Q: What chemical problem does this site on a CBS domain-containing protein from Pseudomonadota pose for a binder?

A: It is a largely helical surface where leucines and other greasy side chains lie among charged and polar groups. A binder has to cover the hydrophobic parts while leaving the charges with water or a partner.

Q: Here is the target: MTASTIMSTDIVTLKPDDTISDALQLMCKHAVHNLPVLDDDGTFLGLFSLRRLSRELLPKAAKLDESSLLMHINFMPDDTDELLQRLSKLGQKPVSDLLEKTSKLRLCKPDTTLPELLQLLFESPISLPVVVLKDNKKKLSGMVSNWDVLTKLTVNLLGDKAVSPCADTKKEAQT

And here is the starting design, an 80-residue minibinder: MTEEEEDKKIARLLAIILIFLMIFQQRSEYESNAADRARRKKEEKEMKAEMRKLLDELAKKSKDPEVQLVIILAKIFLIN

Here is the predicted structure of the unmutated complex.
């Protein structure tokens, strides 16, 4: 089994000129947290993620550490106005201004094996999908989540009794 | 109260909710105990359901585009 046999291929995507406001509406509509950004040729430019957006919006005083389970009262007035101002400004900007850092991306080829894919998925606590790209032109082939792998393994273990998630992935991913 | 003043109060309430959701999501990335994660997932689903109801009610009270954008972002954080 390889990434090409496991990956989701019915992927909602963005153009670099789409606004962040448009991206948020699309994420909400399709119930997704991550949208790949492609140029007109289908070349992968980056990932627009809820993770990156929330880090940009969250005031420094409100960032979580191990000892702060409670919000500080002092951040409420100025921090809320700051968040609203940042969101209003960001919403008008193109998604290309706020792509996930390249160091946080996990990329693989369509022929990447299952053991290699598992290593990519579980080596970090960061909950981002693996992006599957064709090697020579960085064309988007698909994306892989932890649940894509488990779904594919479940189908193979259960045989004919299982509803095939791969046969219905496009339809069920949309509901 | 004027429509503008009501929109401003709604926007600030939504900002507080959004800050809470962002902190809550970030915290869940660092949980290591499986039993604690299962308990927190049940509480999280219940909290998300109540928060959706609140966001739907707030969405009815304002047509302001800034308020609607904050509501959209908050709803994204409530996706399971």
């Amino acid at each position: 089994m390889t990434a090409s046999t496991i990956m989701s291929t019915d992927i909602v995507t963005l153009k670099p000129d789409d606004t962040i406001s448009d991206a948020l509406q699309l994420m909400c509509k399709h119930a997704v947290h991550n949208l790949p950004v492609l140029d007109d040729d289908g070349t992968f430019l980056g990932l627009f993620s809820l993770r990156r957006l929330s880090r940009e919006l969250l005031p420094k005083a409100a960032k979580l550490d191990e000892s702060s389970l409670l919000m500080h009262i002092n951040f409420m007035p100025d921090d809320t106005d700051e968040l609203l101002q940042r969101l209003s400004k960001l919403g008008q900007k193109p998604v290309s201004d706020l792509l996930e850092k390249t160091s946080k991306l996990r990329l693989c080829k369509p022929d990447t094996t299952l053991p290699e894919l598992l290593q990519l998925l579980f080596e970090s606590p960061i909950s981002l999908p693996v992006v599957v790209l064709k090697d020579n032109k960085k064309k988007l082939s698909g994306m892989v989540s932890n649940w894509d792998v488990l779904t594919k393994l479940t189908v193979n273990l259960l045989g004919d009794k299982a509803v095939s998630p791969c046969a219905d992935t496009k339809k069920e991913a949309q509901t | 109260m004027t429509e503008e003043e009501e929109d401003k109060k709604i926007a600030r309430l939504l900002a507080i909710i959004l800050i809470f959701l962002m902190i809550f999501q970030q915290r869940s990335e660092y949980e290591s105990n499986a039993a604690d994660r299962a308990r927190r997932k049940k509480e999280e689903k219940e909290m998300k359901a109540e928060m959706r109801k609140l966001l739907d009610e707030l969405a009815k009270k304002s047509k302001d585009p800034e308020v609607q954008l904050v509501i959209i972002l908050a709803k994204i954080f409530l996706i399971n």

What are the comparisons based on?

A: Structures and binding changes alike are computed from a prediction of each variant's interface, and none is measured. Each round is compared with the parent, the best design up to that point.

Q: Round one makes the replacements Q25Y and Q26L. Is that an improvement or a regression?

A: A predicted improvement. In the binder's first helix, Q25 only grazes target L50, whereas Y25 lies against target L50 and R51. Binder L26 gives up the glutamine's hydrogen bond to the target L64 backbone, but keeps touching that residue and adds target R51, S54 and R55. Binder E29 also gains a salt bridge to target R51. Broader packing probably outweighs the lost bond, though neither replacement can be credited alone. Both carry forward.

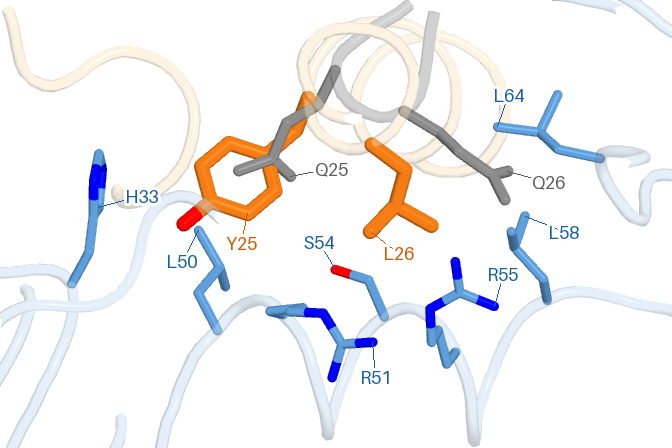
Binder Q25Y and Q26L, with old side chains gray, new ones orange, and target residues including L50, R51, S54, R55 and L64 blue. Each close-up shows one of several predicted models, with close polar atoms joined by dashes; a bond that most other predictions lack is treated as absent in the text.

Q: What is the verdict on I23S, L26E, Y30W and I79F together: tighter, looser or the same?

A: Far looser, by prediction. In the parent, binder I23 touches target I73, binder Y30 covers target L64 to E66, and binder I79 meets target A31 and H33. The variant cannot be placed reliably on the target, so there are no new contacts to explain the loss. Making positions 23 and 26 polar may contribute. The parent stays.

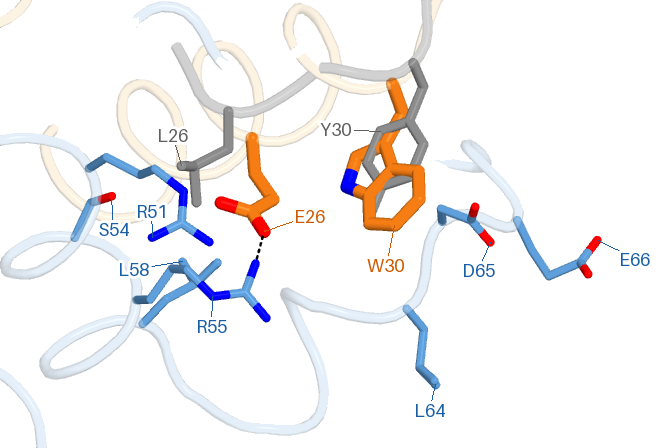
Binder L26E and Y30W, with target R51, S54, R55, L64, D65 and E66.

Q: Suppose A34F goes in. What happens to binding?

A: Predicted binding increases. A34, in the binder's second helix, has no lasting contact, while phenylalanine reaches target F122 and L150. That added hydrophobic contact seems to outweigh binder I16 slipping off target T80 and binder Y30 off target D65. F34 joins the parent.

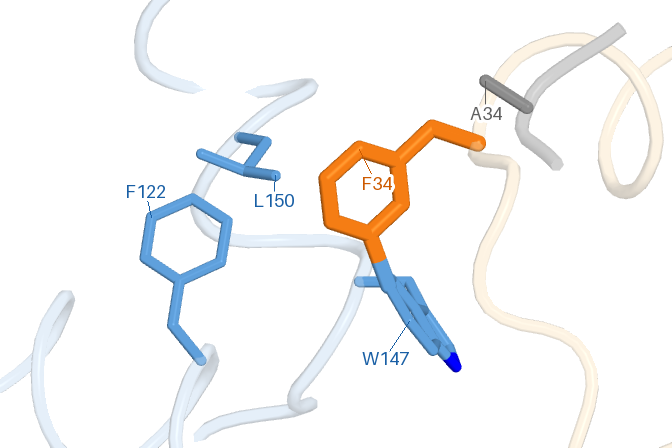
Binder A34F, with the old binder overlaid on the new pose beside target F122, W147 and L150.

Q: Do I16V and I76M favour binding or disfavour it?

A: They strongly disfavour it in the model. Binder position 16 only brushes the target with either side chain. I76, in the binder's third helix, sits among target L24, M27, C28 and L50, with a backbone hydrogen bond to target H33. Methionine retains all of this except L24. A flexible, unbranched chain may fit less snugly, but that small change hardly explains so large a drop, and I16V may share the blame. Neither is kept.

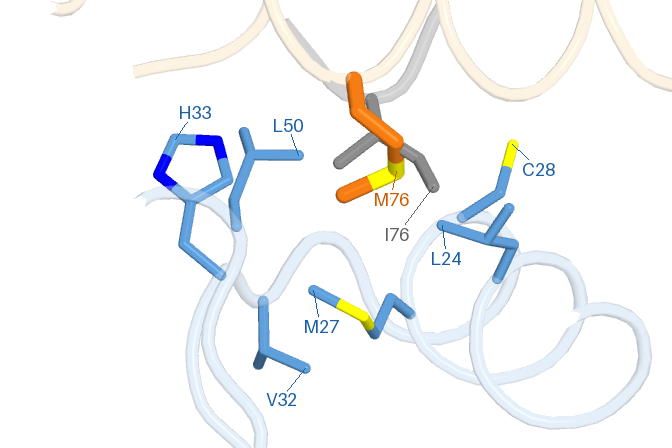
Binder I76M among target L24, M27, C28, H33 and L50.

Q: Is I76V alone deleterious?

A: Yes, it is predicted to be. Valine keeps the branching and the backbone bond but, being a carbon shorter, no longer reaches target L24. Binder F34 also loses target F122. Thinner hydrophobic packing is a plausible cause, and the parent retains I76.

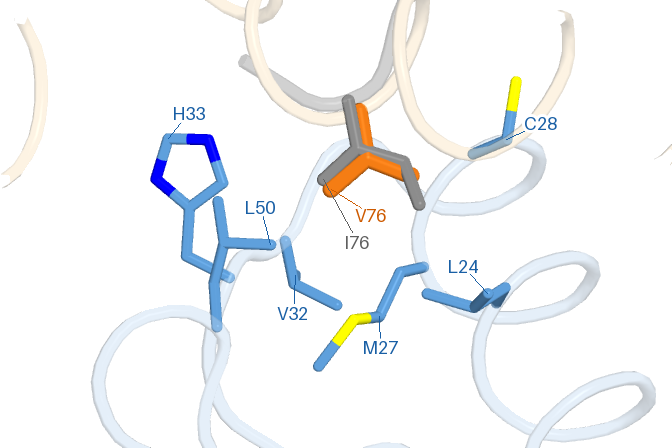
Binder I76V beside target L24, M27, C28, H33 and L50.

Q: Is I79Q an improvement on the parent or a regression?

A: A large predicted regression. I79, in the binder's terminal loop, rests on target A31, V32 and H33. Glutamine keeps A31 and hydrogen-bonds to the target C28 backbone, but leaves V32 and H33. The new bond apparently cannot repay the lost packing and the cost of taking an amide out of water. I79 stays.

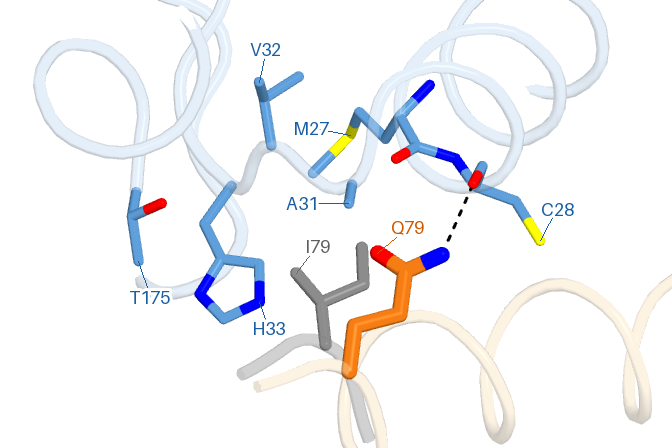
Binder I79Q near target C28, A31, V32 and H33.

Q: With E46P and I72T, is binding tighter, looser or the same?

A: Tighter, as computed. In the binder's third helix, T72 preserves isoleucine's contacts with target L24 and Q25, and adds a hydrogen bond to that glutamine. Threonine, with both a methyl and a hydroxyl, plausibly suits this half-polar spot. Binder I16 regains target T80, and binder M22 picks up target L83. Position 46, in the binder's second helix, has no stable contact before or after, but proline can bend a helix and could act indirectly. Both replacements carry forward.

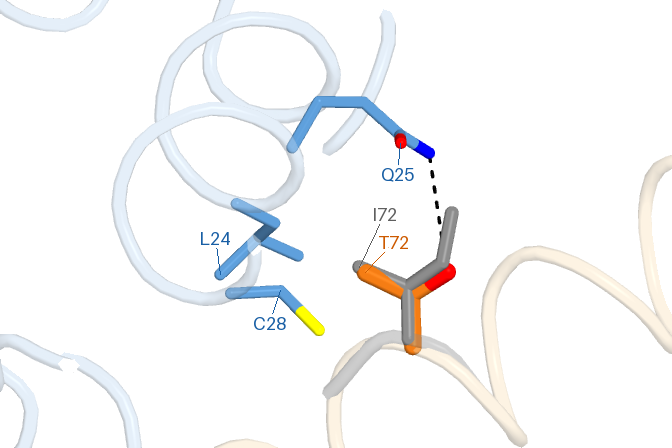
Binder I72T with target L24, Q25 and C28.

Q: What happens if I76V is made in this new parent?

A: Modelled binding stays about where it is. Valine again loses target L24, and binder I16 loses target T80. Unlike in round five, binder F34 gives up no contact, so the price of the shorter side chain seems to depend on the rest of the design. The parent is unchanged.

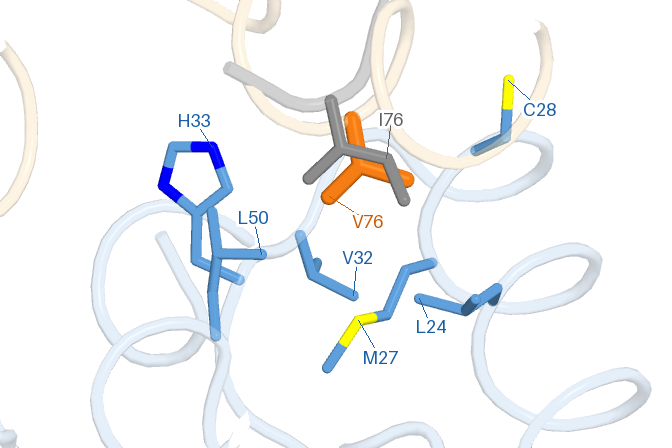
Binder I76V with target L24, M27, C28, V32, H33 and L50.

Q: Does the pair L26D and V70N favour or disfavour binding?

A: It is predicted to disfavour it heavily. Binder L26 lies along target R51, S54 and R55; aspartate trades that for a salt bridge to R55 and contact with target L58. In the third helix, binder V70 rests on target L87, which asparagine scarcely reaches, and nearby binder L73 loses target L24 and L53. The salt bridge probably cannot make up for the disrupted hydrophobic packing. Both are dropped.

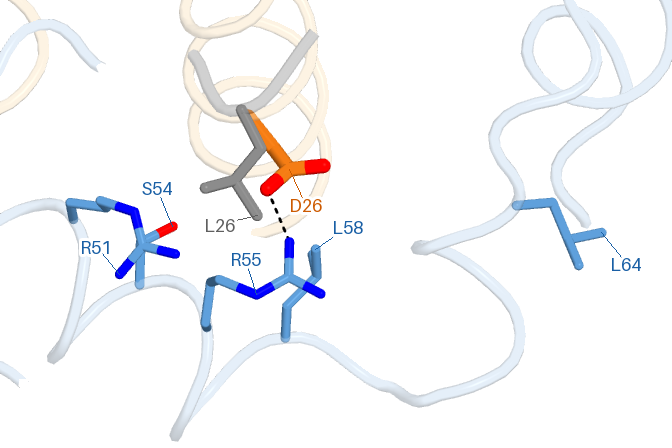
Binder L26D beside target R51, S54, R55 and L58.

Q: Is the combination I19R, M22I, K53A and I76V deleterious?

A: No, it is predicted to be advantageous. In the first helix, binder I19 touches target P59 and L83. Arginine instead hydrogen-bonds to target H72, including its backbone, and forms a salt bridge with target D79. Binder I22 keeps methionine's contacts with target S54, L57, L58 and L83, binder position 53 remains off the interface, and V76 again lacks target L24. Meanwhile binder L26 moves from target R51, S54 and R55 to A61, and binder Y25 takes up S54. The arginine's polar network is a tempting explanation, but nothing isolates it. All four enter the parent.

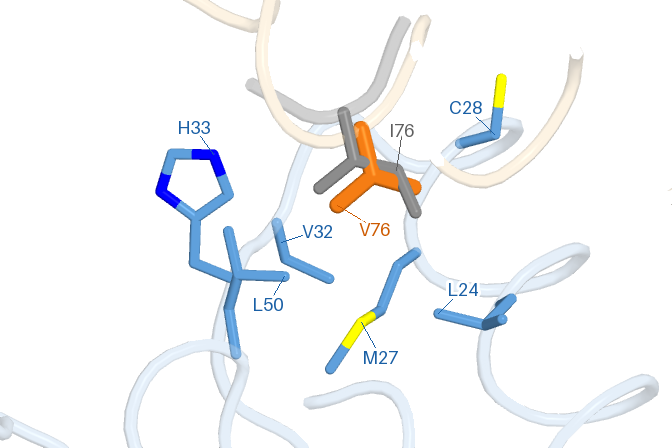
Binder I76V and the surrounding target L24, M27, C28, H33 and L50.

Q: Do F77R and I79L make for an improvement or a regression?

A: A severe regression in the prediction. In the parent, F77 of the binder's third helix leans on target L50, and binder I79 on target A31 and H33. No dependable bound arrangement emerges for the variant. A charge facing leucine could be costly, as could altered branching at position 79, but both are conjecture. The parent stands.

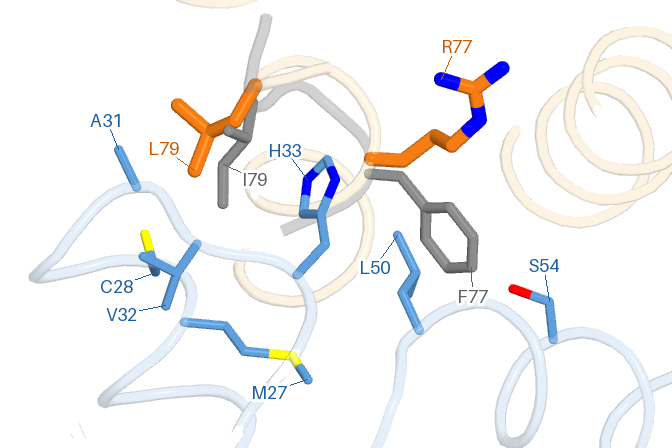
Binder F77R and I79L, with target A31, H33, L50 and S54.

Q: And the verdict on I16K with Y30A: tighter, looser or the same?

A: About the same, by prediction. Binder K16 settles on target T80, which isoleucine only skims. Binder A30 still touches target E66, but loses tyrosine's contact with target D65 and its bond to the target L64 backbone. Binder R19 loses its links to target D79 and the H72 backbone, while binder K41 gains a salt bridge to target E172. Gains and losses may cancel, and neither replacement is adopted.

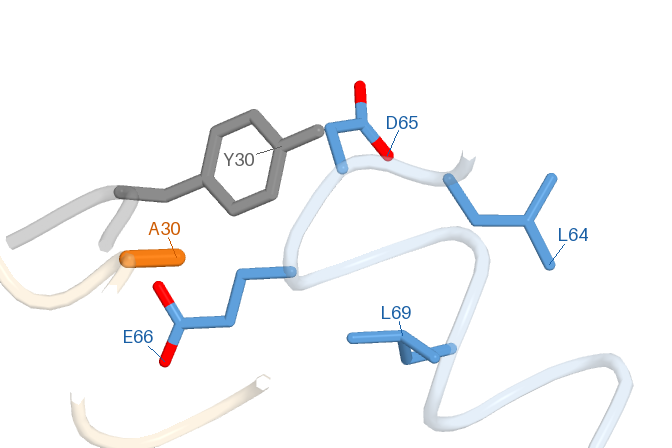
Binder Y30A near target L64, D65, E66 and L69.

Q: What happens to binding with L26M, L69W, F77M and I79W?

A: It is expected to fall sharply. In the third helix, binder W69 keeps target S21 and L87, hydrogen-bonds to the serine and adds target L24 and G91. Binder M26 exchanges target A61 for S54, R55 and L58, and binder M77 touches target S54 as well as L50. However, binder W79 loses target H33, and binder L18 and I22 both leave target L83. The bulky rings may create local contacts while displacing the first helix. None is kept.

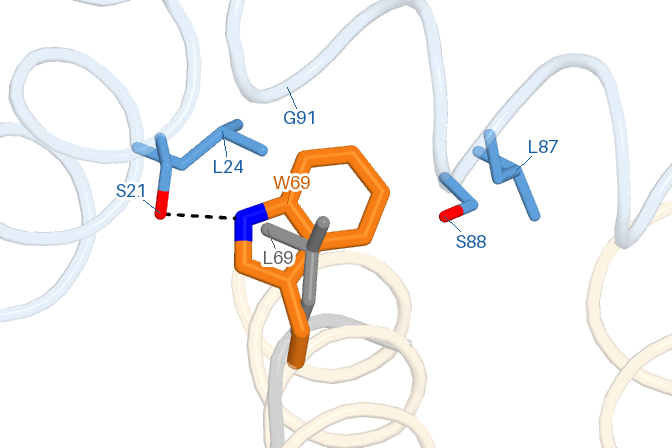
Binder L69W among target S21, L24, L87, S88 and G91.

Q: Do A38E and I79Q favour binding or disfavour it?

A: They disfavour it, as modelled. A38, in the binder's second helix, just brushes target W147, and glutamate finds no stable partner. Binder Q79 keeps target A31 but loses H33. This echoes round six and casts suspicion on the glutamine, although A38E may matter too. The parent remains.

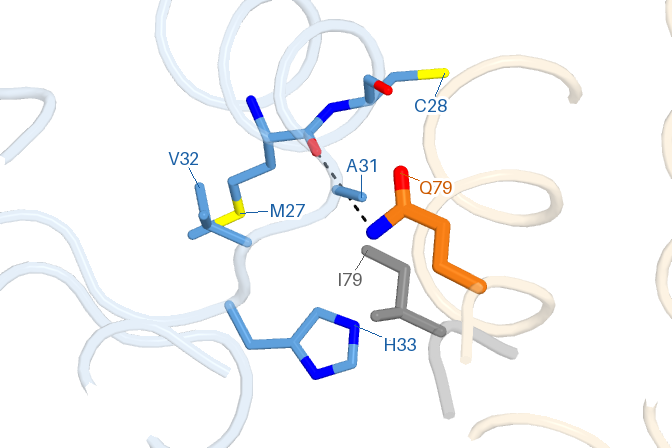
Binder I79Q with target M27, C28, A31, V32 and H33.

Q: Are A15Y, I23F, Y30K and R37E deleterious together?

A: Yes, strongly so in the prediction. Binder A15 sits against target L84, whereas tyrosine meets target M76, T80 and L83. Binder F23 keeps target L69 and adds L70, but gives up isoleucine's hold on L58, H72 and I73. Binder K30 swaps tyrosine's packing and hydrogen bond for a salt bridge to target E66, and binder position 37 stays marginal near target W147. The salt bridges from binder R12 and R19 to target D81 and D79 disappear, suggesting that the larger rings shift the first helix. These replacements are discarded.

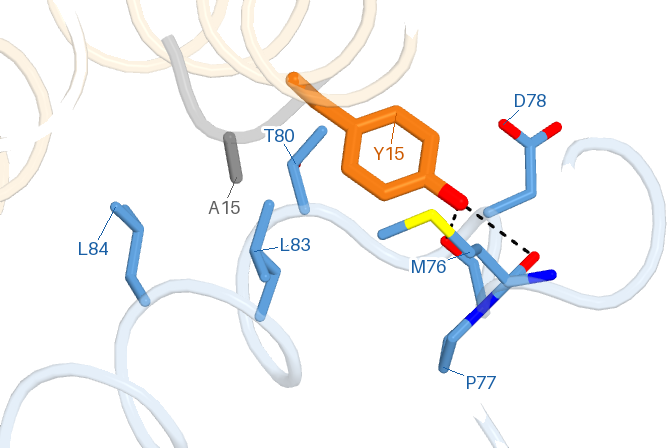
Binder A15Y beside target M76, T80, L83 and L84.

Q: Which design comes out best overall?

A: The one from round ten, predicted to bind far better than the start, with a confidently modelled interface. It carries I19R, M22I, Q25Y, Q26L, A34F, E46P, K53A, I72T and I76V.

Its sequence is: MTEEEEDKKIARLLAIILRFLIIFYLRSEYESNFADRARRKKEEKPMKAEMRALLDELAKKSKDPEVQLVITLAKVFLIN

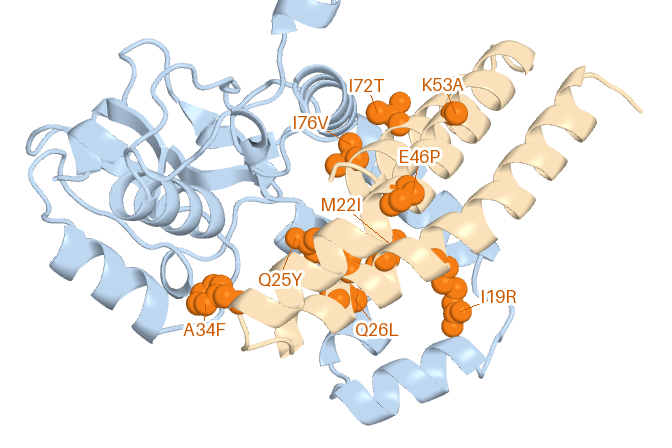
The final complex, with the target pale blue, the binder pale orange, and side chains that differ from the start as orange spheres.

Q: So what does this target want from a binder?

A: The predictions favour a hydrophobic face with polar partners around it. On the first helix, binder L18, I22 and I23 cover target L57, L58, I73 and L83, supported by an aromatic at 25 and leucine at 26. Binder R12, R19 and R27 pair with target D81, D79 and E66, and binder E29 with target R51 and R55. Phenylalanine at binder 34 extends the face to target L150.

Further along, binder L69 and L73 cover target L87, binder T72 suits target L24 and Q25, and binder F77 meets target L50. Binder position 76 does best with a branched aliphatic side chain, though valine is tolerated only in some backgrounds. Position 79 favours isoleucine against target A31 and H33.

The predictions argue most directly against glutamine at binder 79. More tentatively, since these come only in combinations, they discourage acids at 26, polar or charged groups at 23, 70 and 77, and large rings at 15, 23, 69 and 79. A new hydrogen bond or salt bridge looks most useful when the neighbouring hydrophobic packing survives.